Substitutions in a nanobody against a bacterial PaaK-like protein

The target was a bacterial phenylacetate-coenzyme A ligase PaaK-like adenylate-forming protein, possibly a single domain of it.

Target sequence: MFYPENVSIGLEQPEISVFITGKFVLEVVEDSRRDRRLAVTVELAPGVTPSDKIARIAGESILTHLLRLNSEFAAYVPPHRQAPEIRLRETGDPDHFPPGAKHRYTRG

Starting nanobody, numbered sequentially along the chain: QVQLQESGGGLVQPGGSLRLSCAASGSISIYLLLGWYRQPPGKQREWVATITSLDYPRYADSVKGRFAISRDNAKNTVYLQMNDLKPEDTAVYYCNAVYFSETSWGQGTQVTVSS

Predicted structure:
Amino acid sequence: MFYPENVSIGLEQPEISVFITGKFVLEVVEDSRRDRRLAVTVELAPGVTPSDKIARIAGESILTHLLRLNSEFAAYVPPHRQAPEIRLRETGDPDHFPPGAKHRYTRG
Amino acid sequence: QVQLQESGGGLVQPGGSLRLSCAASGSISIYLLLGWYRQPPGKQREWVATITSLDYPRYADSVKGRFAISRDNAKNTVYLQMNDLKPEDTAVYYCNAVYFSETSWGQGTQVTVSS
């Protein structure tokens, strides 16, 4: 769709990668103001539970890398829609990361 | 939800400088994006500058090279240094903090650039 390489780079940072498997799903969602926003659902590593801290550091890194590395995102997404929604799921979440299922995401 | 209070606005002649401050009621380190917007007379609010929590700044084309956004996490304050001010910079300036989809706005501070 538009940003998987930039999201992947953001999630590969050492302070984040220790908490996650590296799998993610991208979607465009509407927020409460009916504005379209990037949502990133991230699979947590085994034994890691969702926390606001992990969501925040992931969101910080993804946003900064999108703005730094993707001039189209920076130019066309208004600043009030730039911060991604981060959704954390435990390892093997049945809705997004079922065991044995192949994930559909863009690979560079 | 953080409370934001701008200060530092005023009347200034063209070519002058002002520094706006935005004091937050709590830690600003958690906000993914901090920014400044402005509303010129009779116009809609427009983006001026943002800075990420990792200190990556961006600016609207109309202010690049003249304005500088910064943040001081220890003081929970965001700044906008405005140099070489022009009449078209006249506006109410608003501070903004973004935590994912949640947005907080300040009350605004008036900047007037006039001879």

Every structure and every change in binding below was computed, not measured.

1. Here's the takeaway for Y56→W: predicted binding deteriorated sharply from the starting design, the first incumbent. The binder's Y56, in CDR2, had rested against target helix residues T64, L67 and R68. With tryptophan, the nanobody could not be placed reliably, perhaps because the double ring fitted that surface poorly.

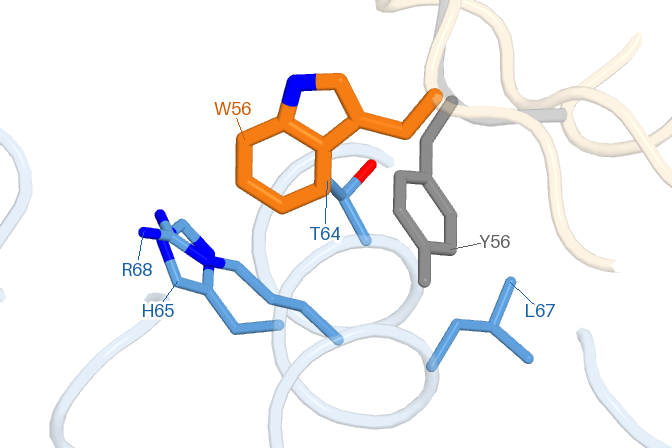
Y56→W beside target T64, L67 and R68, with the old side chain gray, the new one orange and target residues blue. Each close-up shows one of several predicted models, with close polar atoms joined by dashes; some don't hold up in repeat predictions, and the text doesn't count them.

2. The predicted change in binding for F100→Y was a large decrease. This CDR3 phenylalanine had lain against the target's A55, R56 and I86, and the mutant had no dependable binding mode. Tyrosine adds only a hydroxyl, so the site may favor a wholly nonpolar ring.

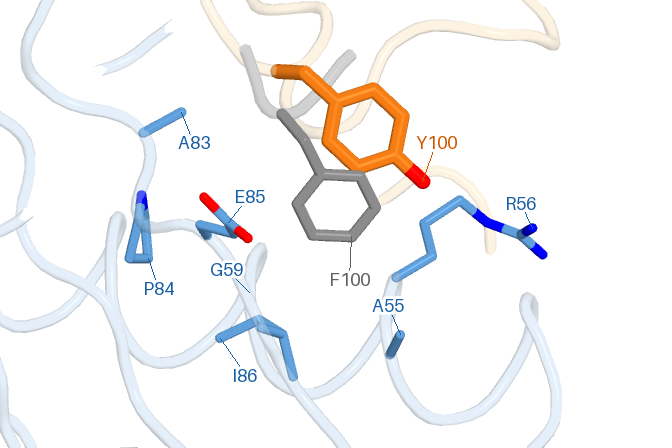
F100→Y with target A55, R56 and I86.

3. If I had to sum up the prediction for S101→N, it'd be "much worse". The CDR3 serine had only grazed target D31 and R37, yet asparagine left the complex uncertain. Such faint contacts did not explain so large a drop.

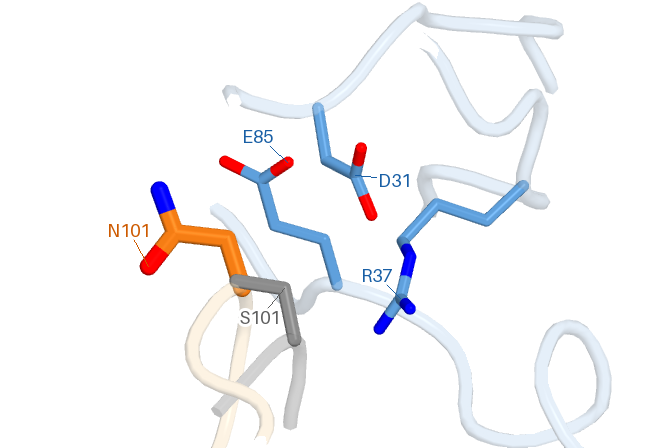
S101→N near target D31, R37 and E85.

4. For V98→W, the computed binding outlook was strongly negative. V98, also in CDR3, had just brushed the target's A83, and no convincing arrangement emerged with tryptophan. A light contact need not mean spare room, and the big ring may have crowded the interface.

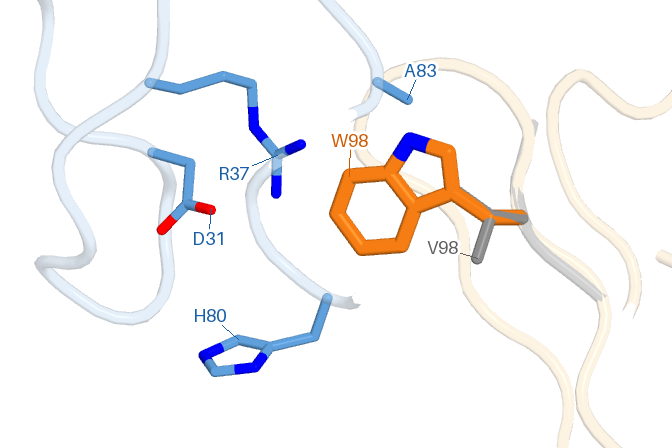
V98→W laid onto the earlier design's pose, near target D31, R37, H80 and A83.

5. Given P57→I, the nanobody was predicted to bind better, and this mutant became the incumbent. Neither residue at this CDR2 position touched the target consistently, but the binder's L33 gained a contact with target P79. Proline restricts the backbone, so replacing it between Y56 and R58 may have let the nanobody settle differently.

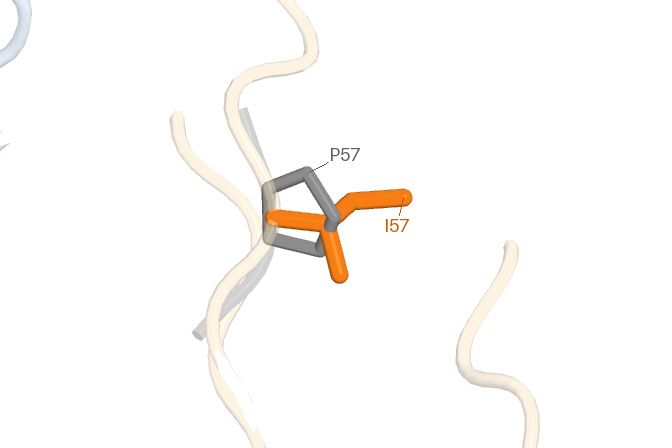
P57→I, with no target residue close enough to be drawn.

6. When S101→Y was introduced into the new incumbent, modelled binding weakened greatly. The serine had skimmed target D31, R33 and R37, whereas the tyrosine mutant could not be positioned with any certainty. Together with the asparagine result, this suggested that larger side chains were awkward here.

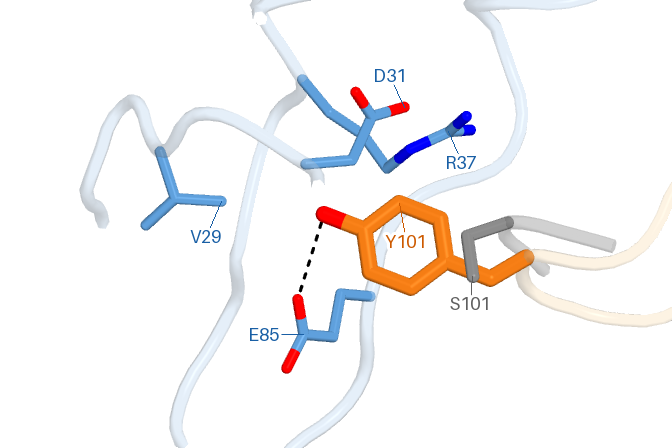
S101→Y near target V29, D31, R37 and E85.

7. The takeaway for T103→K was a steep fall in predicted binding. The CDR3 threonine had made only glancing contact with target H80, and lysine left the binding mode unresolved. A long, positive side chain might be unwelcome near the target's R33 and R81, though that was only an inference.

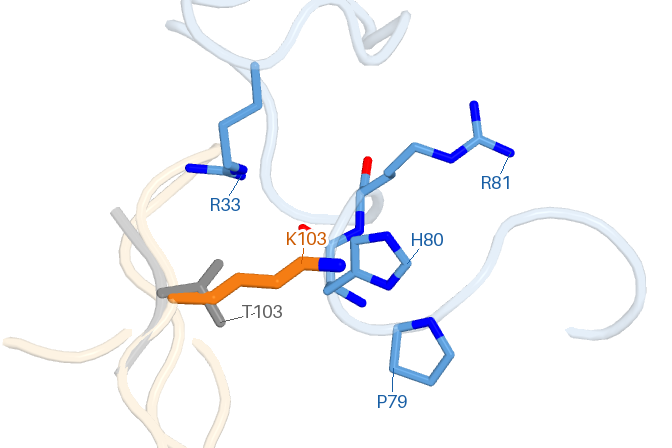
T103→K laid onto the earlier design's pose, near target R33, P79, H80 and R81.

8. The computed change for R58→K was a large loss of binding. The CDR2 arginine had leaned on target L67 and A74 and hydrogen-bonded to the A74 backbone. Lysine kept the charge but gave no trustworthy complex, so arginine's reach and flat, hydrogen-bonding tip probably mattered.

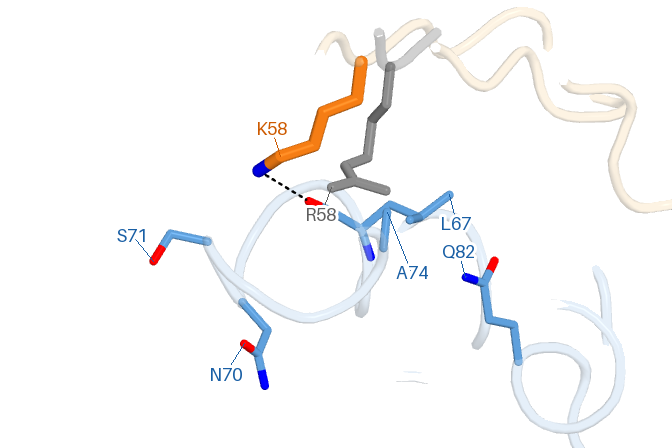
R58→K with target L67, A74 and Q82.

9. Summed up briefly, F100→V was predicted to be far worse. In the incumbent, F100 had contacted target R56 and I86, while the valine mutant found no well-defined placement. Valine is hydrophobic too, but was probably too short to span from the target's helix to the strand carrying I86.

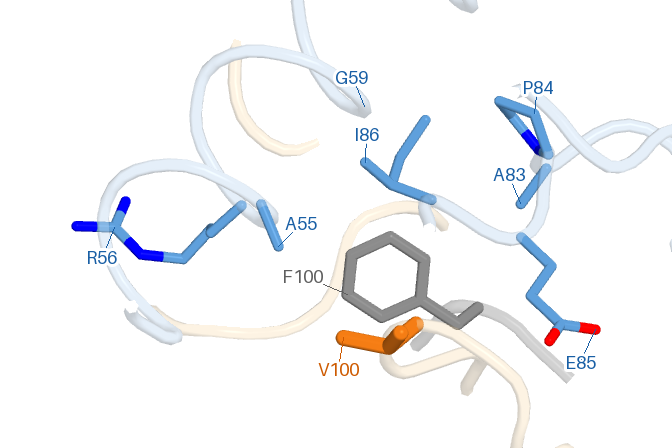
F100→V with target A55, R56 and I86.

10. The outlook for L33→E was very poor for predicted binding. This CDR1 leucine had sat against the target's L63 and P79, both nonpolar, and glutamate left the nanobody's position in doubt. Burying a charge against such a patch would be expected to cost a lot.

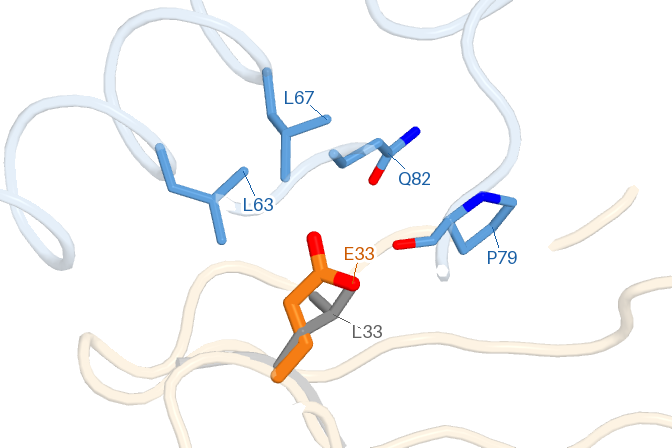
L33→E laid onto the earlier design's pose, with target L63, L67 and P79.

11. With I30→V, the binder was expected to hold the target far less well. Both isoleucine and valine at this CDR1 position rested against target R56. Losing a methyl group might have thinned that contact, but the contacts alone did not account for the size of the effect.

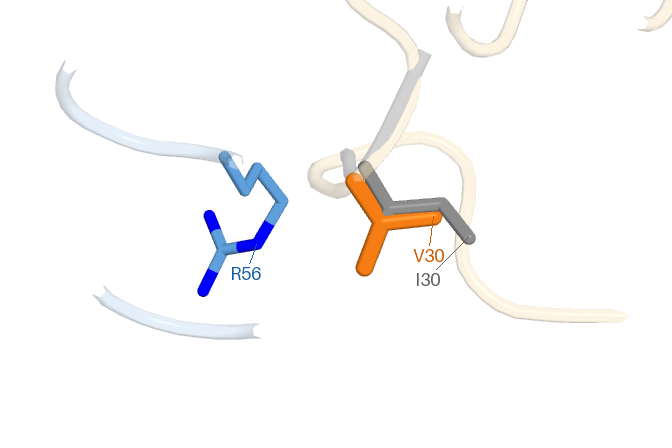
I30→V beside target R56.

12. Once L33→G was introduced, predicted binding dropped heavily. Glycine removed the side chain that had met target L63 and P79, and no reliable complex was obtained. Since glycine adds no charge, this and the glutamate mutant together pointed to a need for hydrophobic bulk.

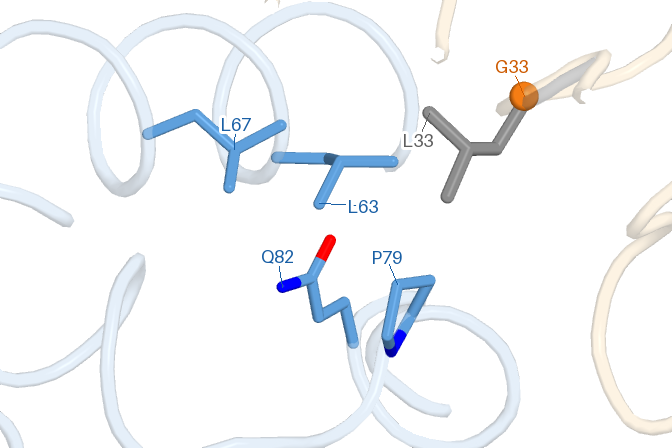
L33→G laid onto the earlier design's pose, with target L63, L67 and P79.

13. The bottom line for Y56→H was much weaker computed binding. Tyrosine had covered target T64, L67 and R68, and the smaller, more polar histidine yielded no credible binding mode. With tryptophan also faring badly, the site seemed to want tyrosine's particular size and shape.

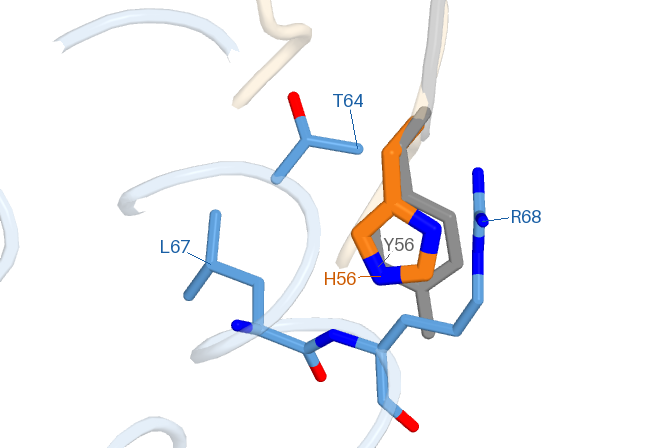
Y56→H with target T64, L67 and R68.

14. The predicted change in binding for S53→G was an increase, making this mutant the incumbent, with I57 retained. The CDR2 serine had pressed against target E60 and hydrogen-bonded to it, whereas glycine hardly reached it. The contacts did not explain the gain. Glycine may have eased the loop's backbone, and an exposed hydrogen bond can be worth little because water competes for it.

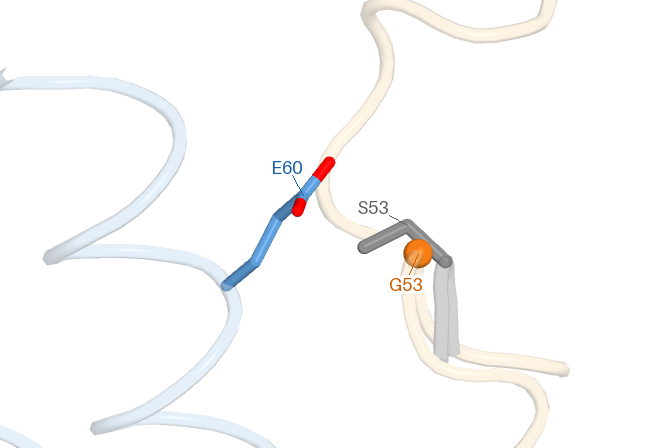
S53→G beside target E60.

15. My summary of F100→Y, now tried with G53 and I57 present, would be "far worse" for predicted binding. Phenylalanine had contacted target A55, R56 and I86. Tyrosine kept A55 and hydrogen-bonded to the R56 backbone, but lost its side-chain packing with R56 and I86. The new bond apparently could not replace that fit.

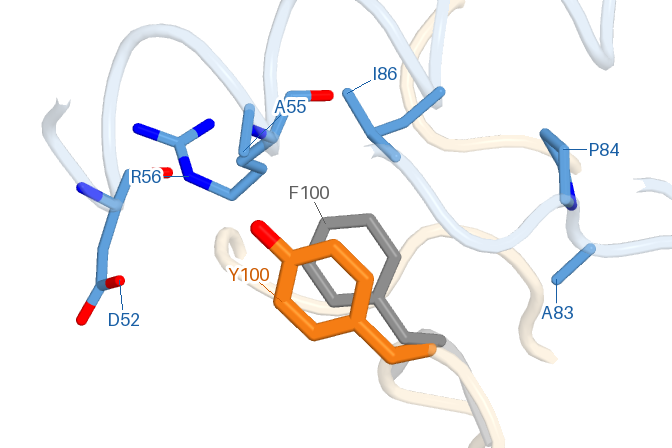
F100→Y with target D52, A55, R56 and I86.

16. For L32→F, the modelled binding outlook was negative. The CDR1 leucine had touched target G59, E60 and A83, and phenylalanine kept the first two while trading A83 for R56. The binder's Y37, T52 and Y99 gained packing against target P79, T64 and R56, respectively, but its F100 lost target I86. The larger ring may have shifted the interface at F100's expense.

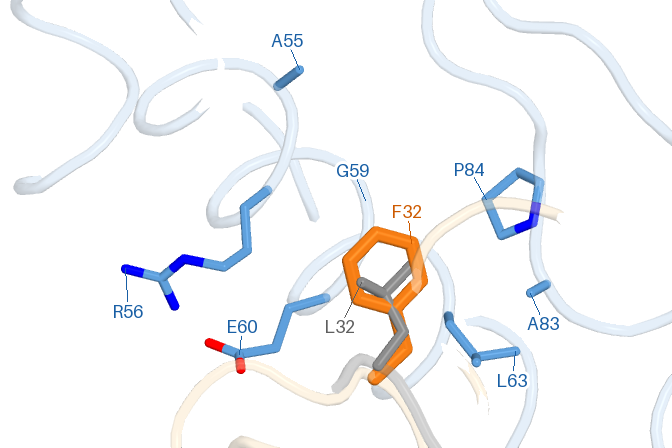
L32→F with target R56, G59, E60 and A83.

17. Given F100→L, the nanobody was predicted to bind much less well. Leucine preserved the contacts with target A55 and R56 but not the one with I86. The tyrosine mutant had also lost I86, which suggested that meeting this strand residue was part of phenylalanine's value.

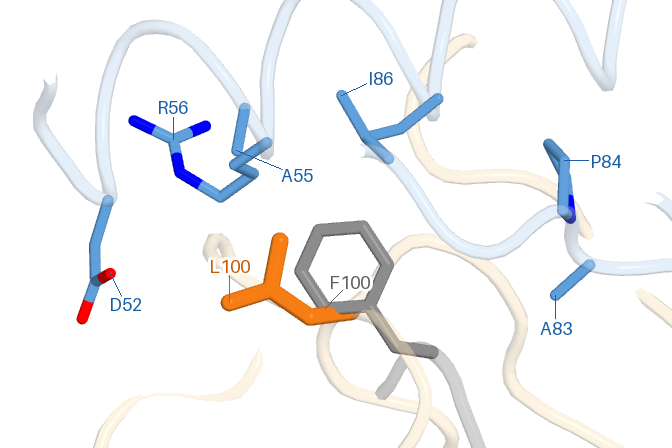
F100→L with target A55, R56 and I86.

18. When S101→Y was introduced into the incumbent carrying G53 and I57, computed binding weakened, though less drastically than before. Serine now sat properly against target R37, while tyrosine only brushed it. The larger side chain made less contact, consistent with a preference for something small.

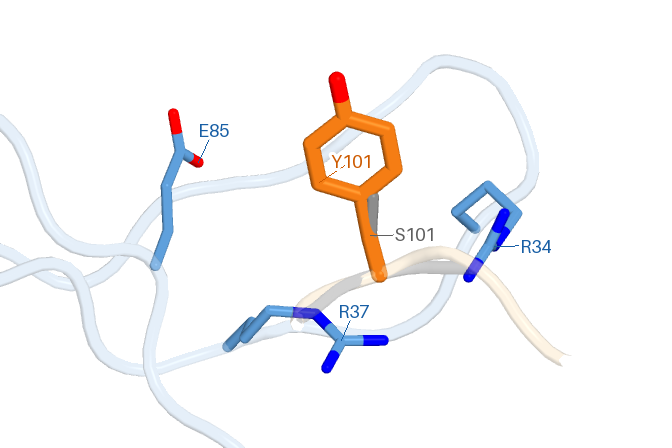
S101→Y near target R34, R37 and E85.

19. The takeaway for L54→R was that predicted binding declined. The CDR2 leucine had lain along target E60, S61 and T64. Arginine kept all three and added a salt bridge to target E15, while the binder's T52 gained contact with target L63. The added contacts did not explain the decline, though the cost of restraining and partly dehydrating arginine may have outweighed them.

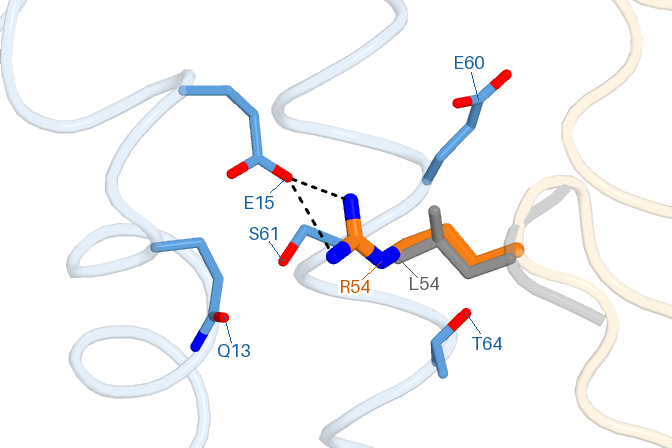
L54→R with target E15, E60, S61 and T64.

The best design overall was the mutant from trial 14, carrying S53→G and P57→I. It was predicted to bind far better than the start, with moderate confidence in its modelled interface.

Final sequence: QVQLQESGGGLVQPGGSLRLSCAASGSISIYLLLGWYRQPPGKQREWVATITGLDYIRYADSVKGRFAISRDNAKNTVYLQMNDLKPEDTAVYYCNAVYFSETSWGQGTQVTVSS

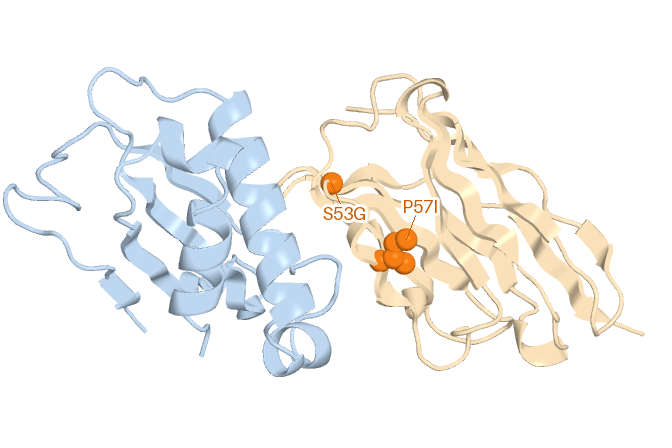
The final complex, with the target pale blue, the binder pale orange and the positions changed from the start as orange spheres.

The predictions favored a binder that fitted closely along the target's helical surface from A55 to R68. Binder position 100 preferred phenylalanine, reaching target A55, R56 and I86. In CDR1, isoleucine suited position 30 against target R56, and leucine suited both position 32, against G59, E60 and A83, and position 33, against L63 and P79. The binder's framework W47 also contacted target P79, and its T52 hydrogen-bonded to target T64, but neither was varied.

In CDR2, the predictions favored leucine at 54 along target E60, S61 and T64, tyrosine at 56 over T64, L67 and R68, and arginine at 58 for the bond to the A74 backbone. Both gains came from this loop, through glycine at 53 and isoleucine at 57, and neither side chain added a target contact of its own.

The predictions argued against extra bulk at binder positions 32, 98 and 101, charge or an empty space at 33, and lysine at 103. Even conservative substitutions at 30, 56, 58 and 100 were costly in the models, and a new hydrogen bond or salt bridge was no guarantee of better predicted binding.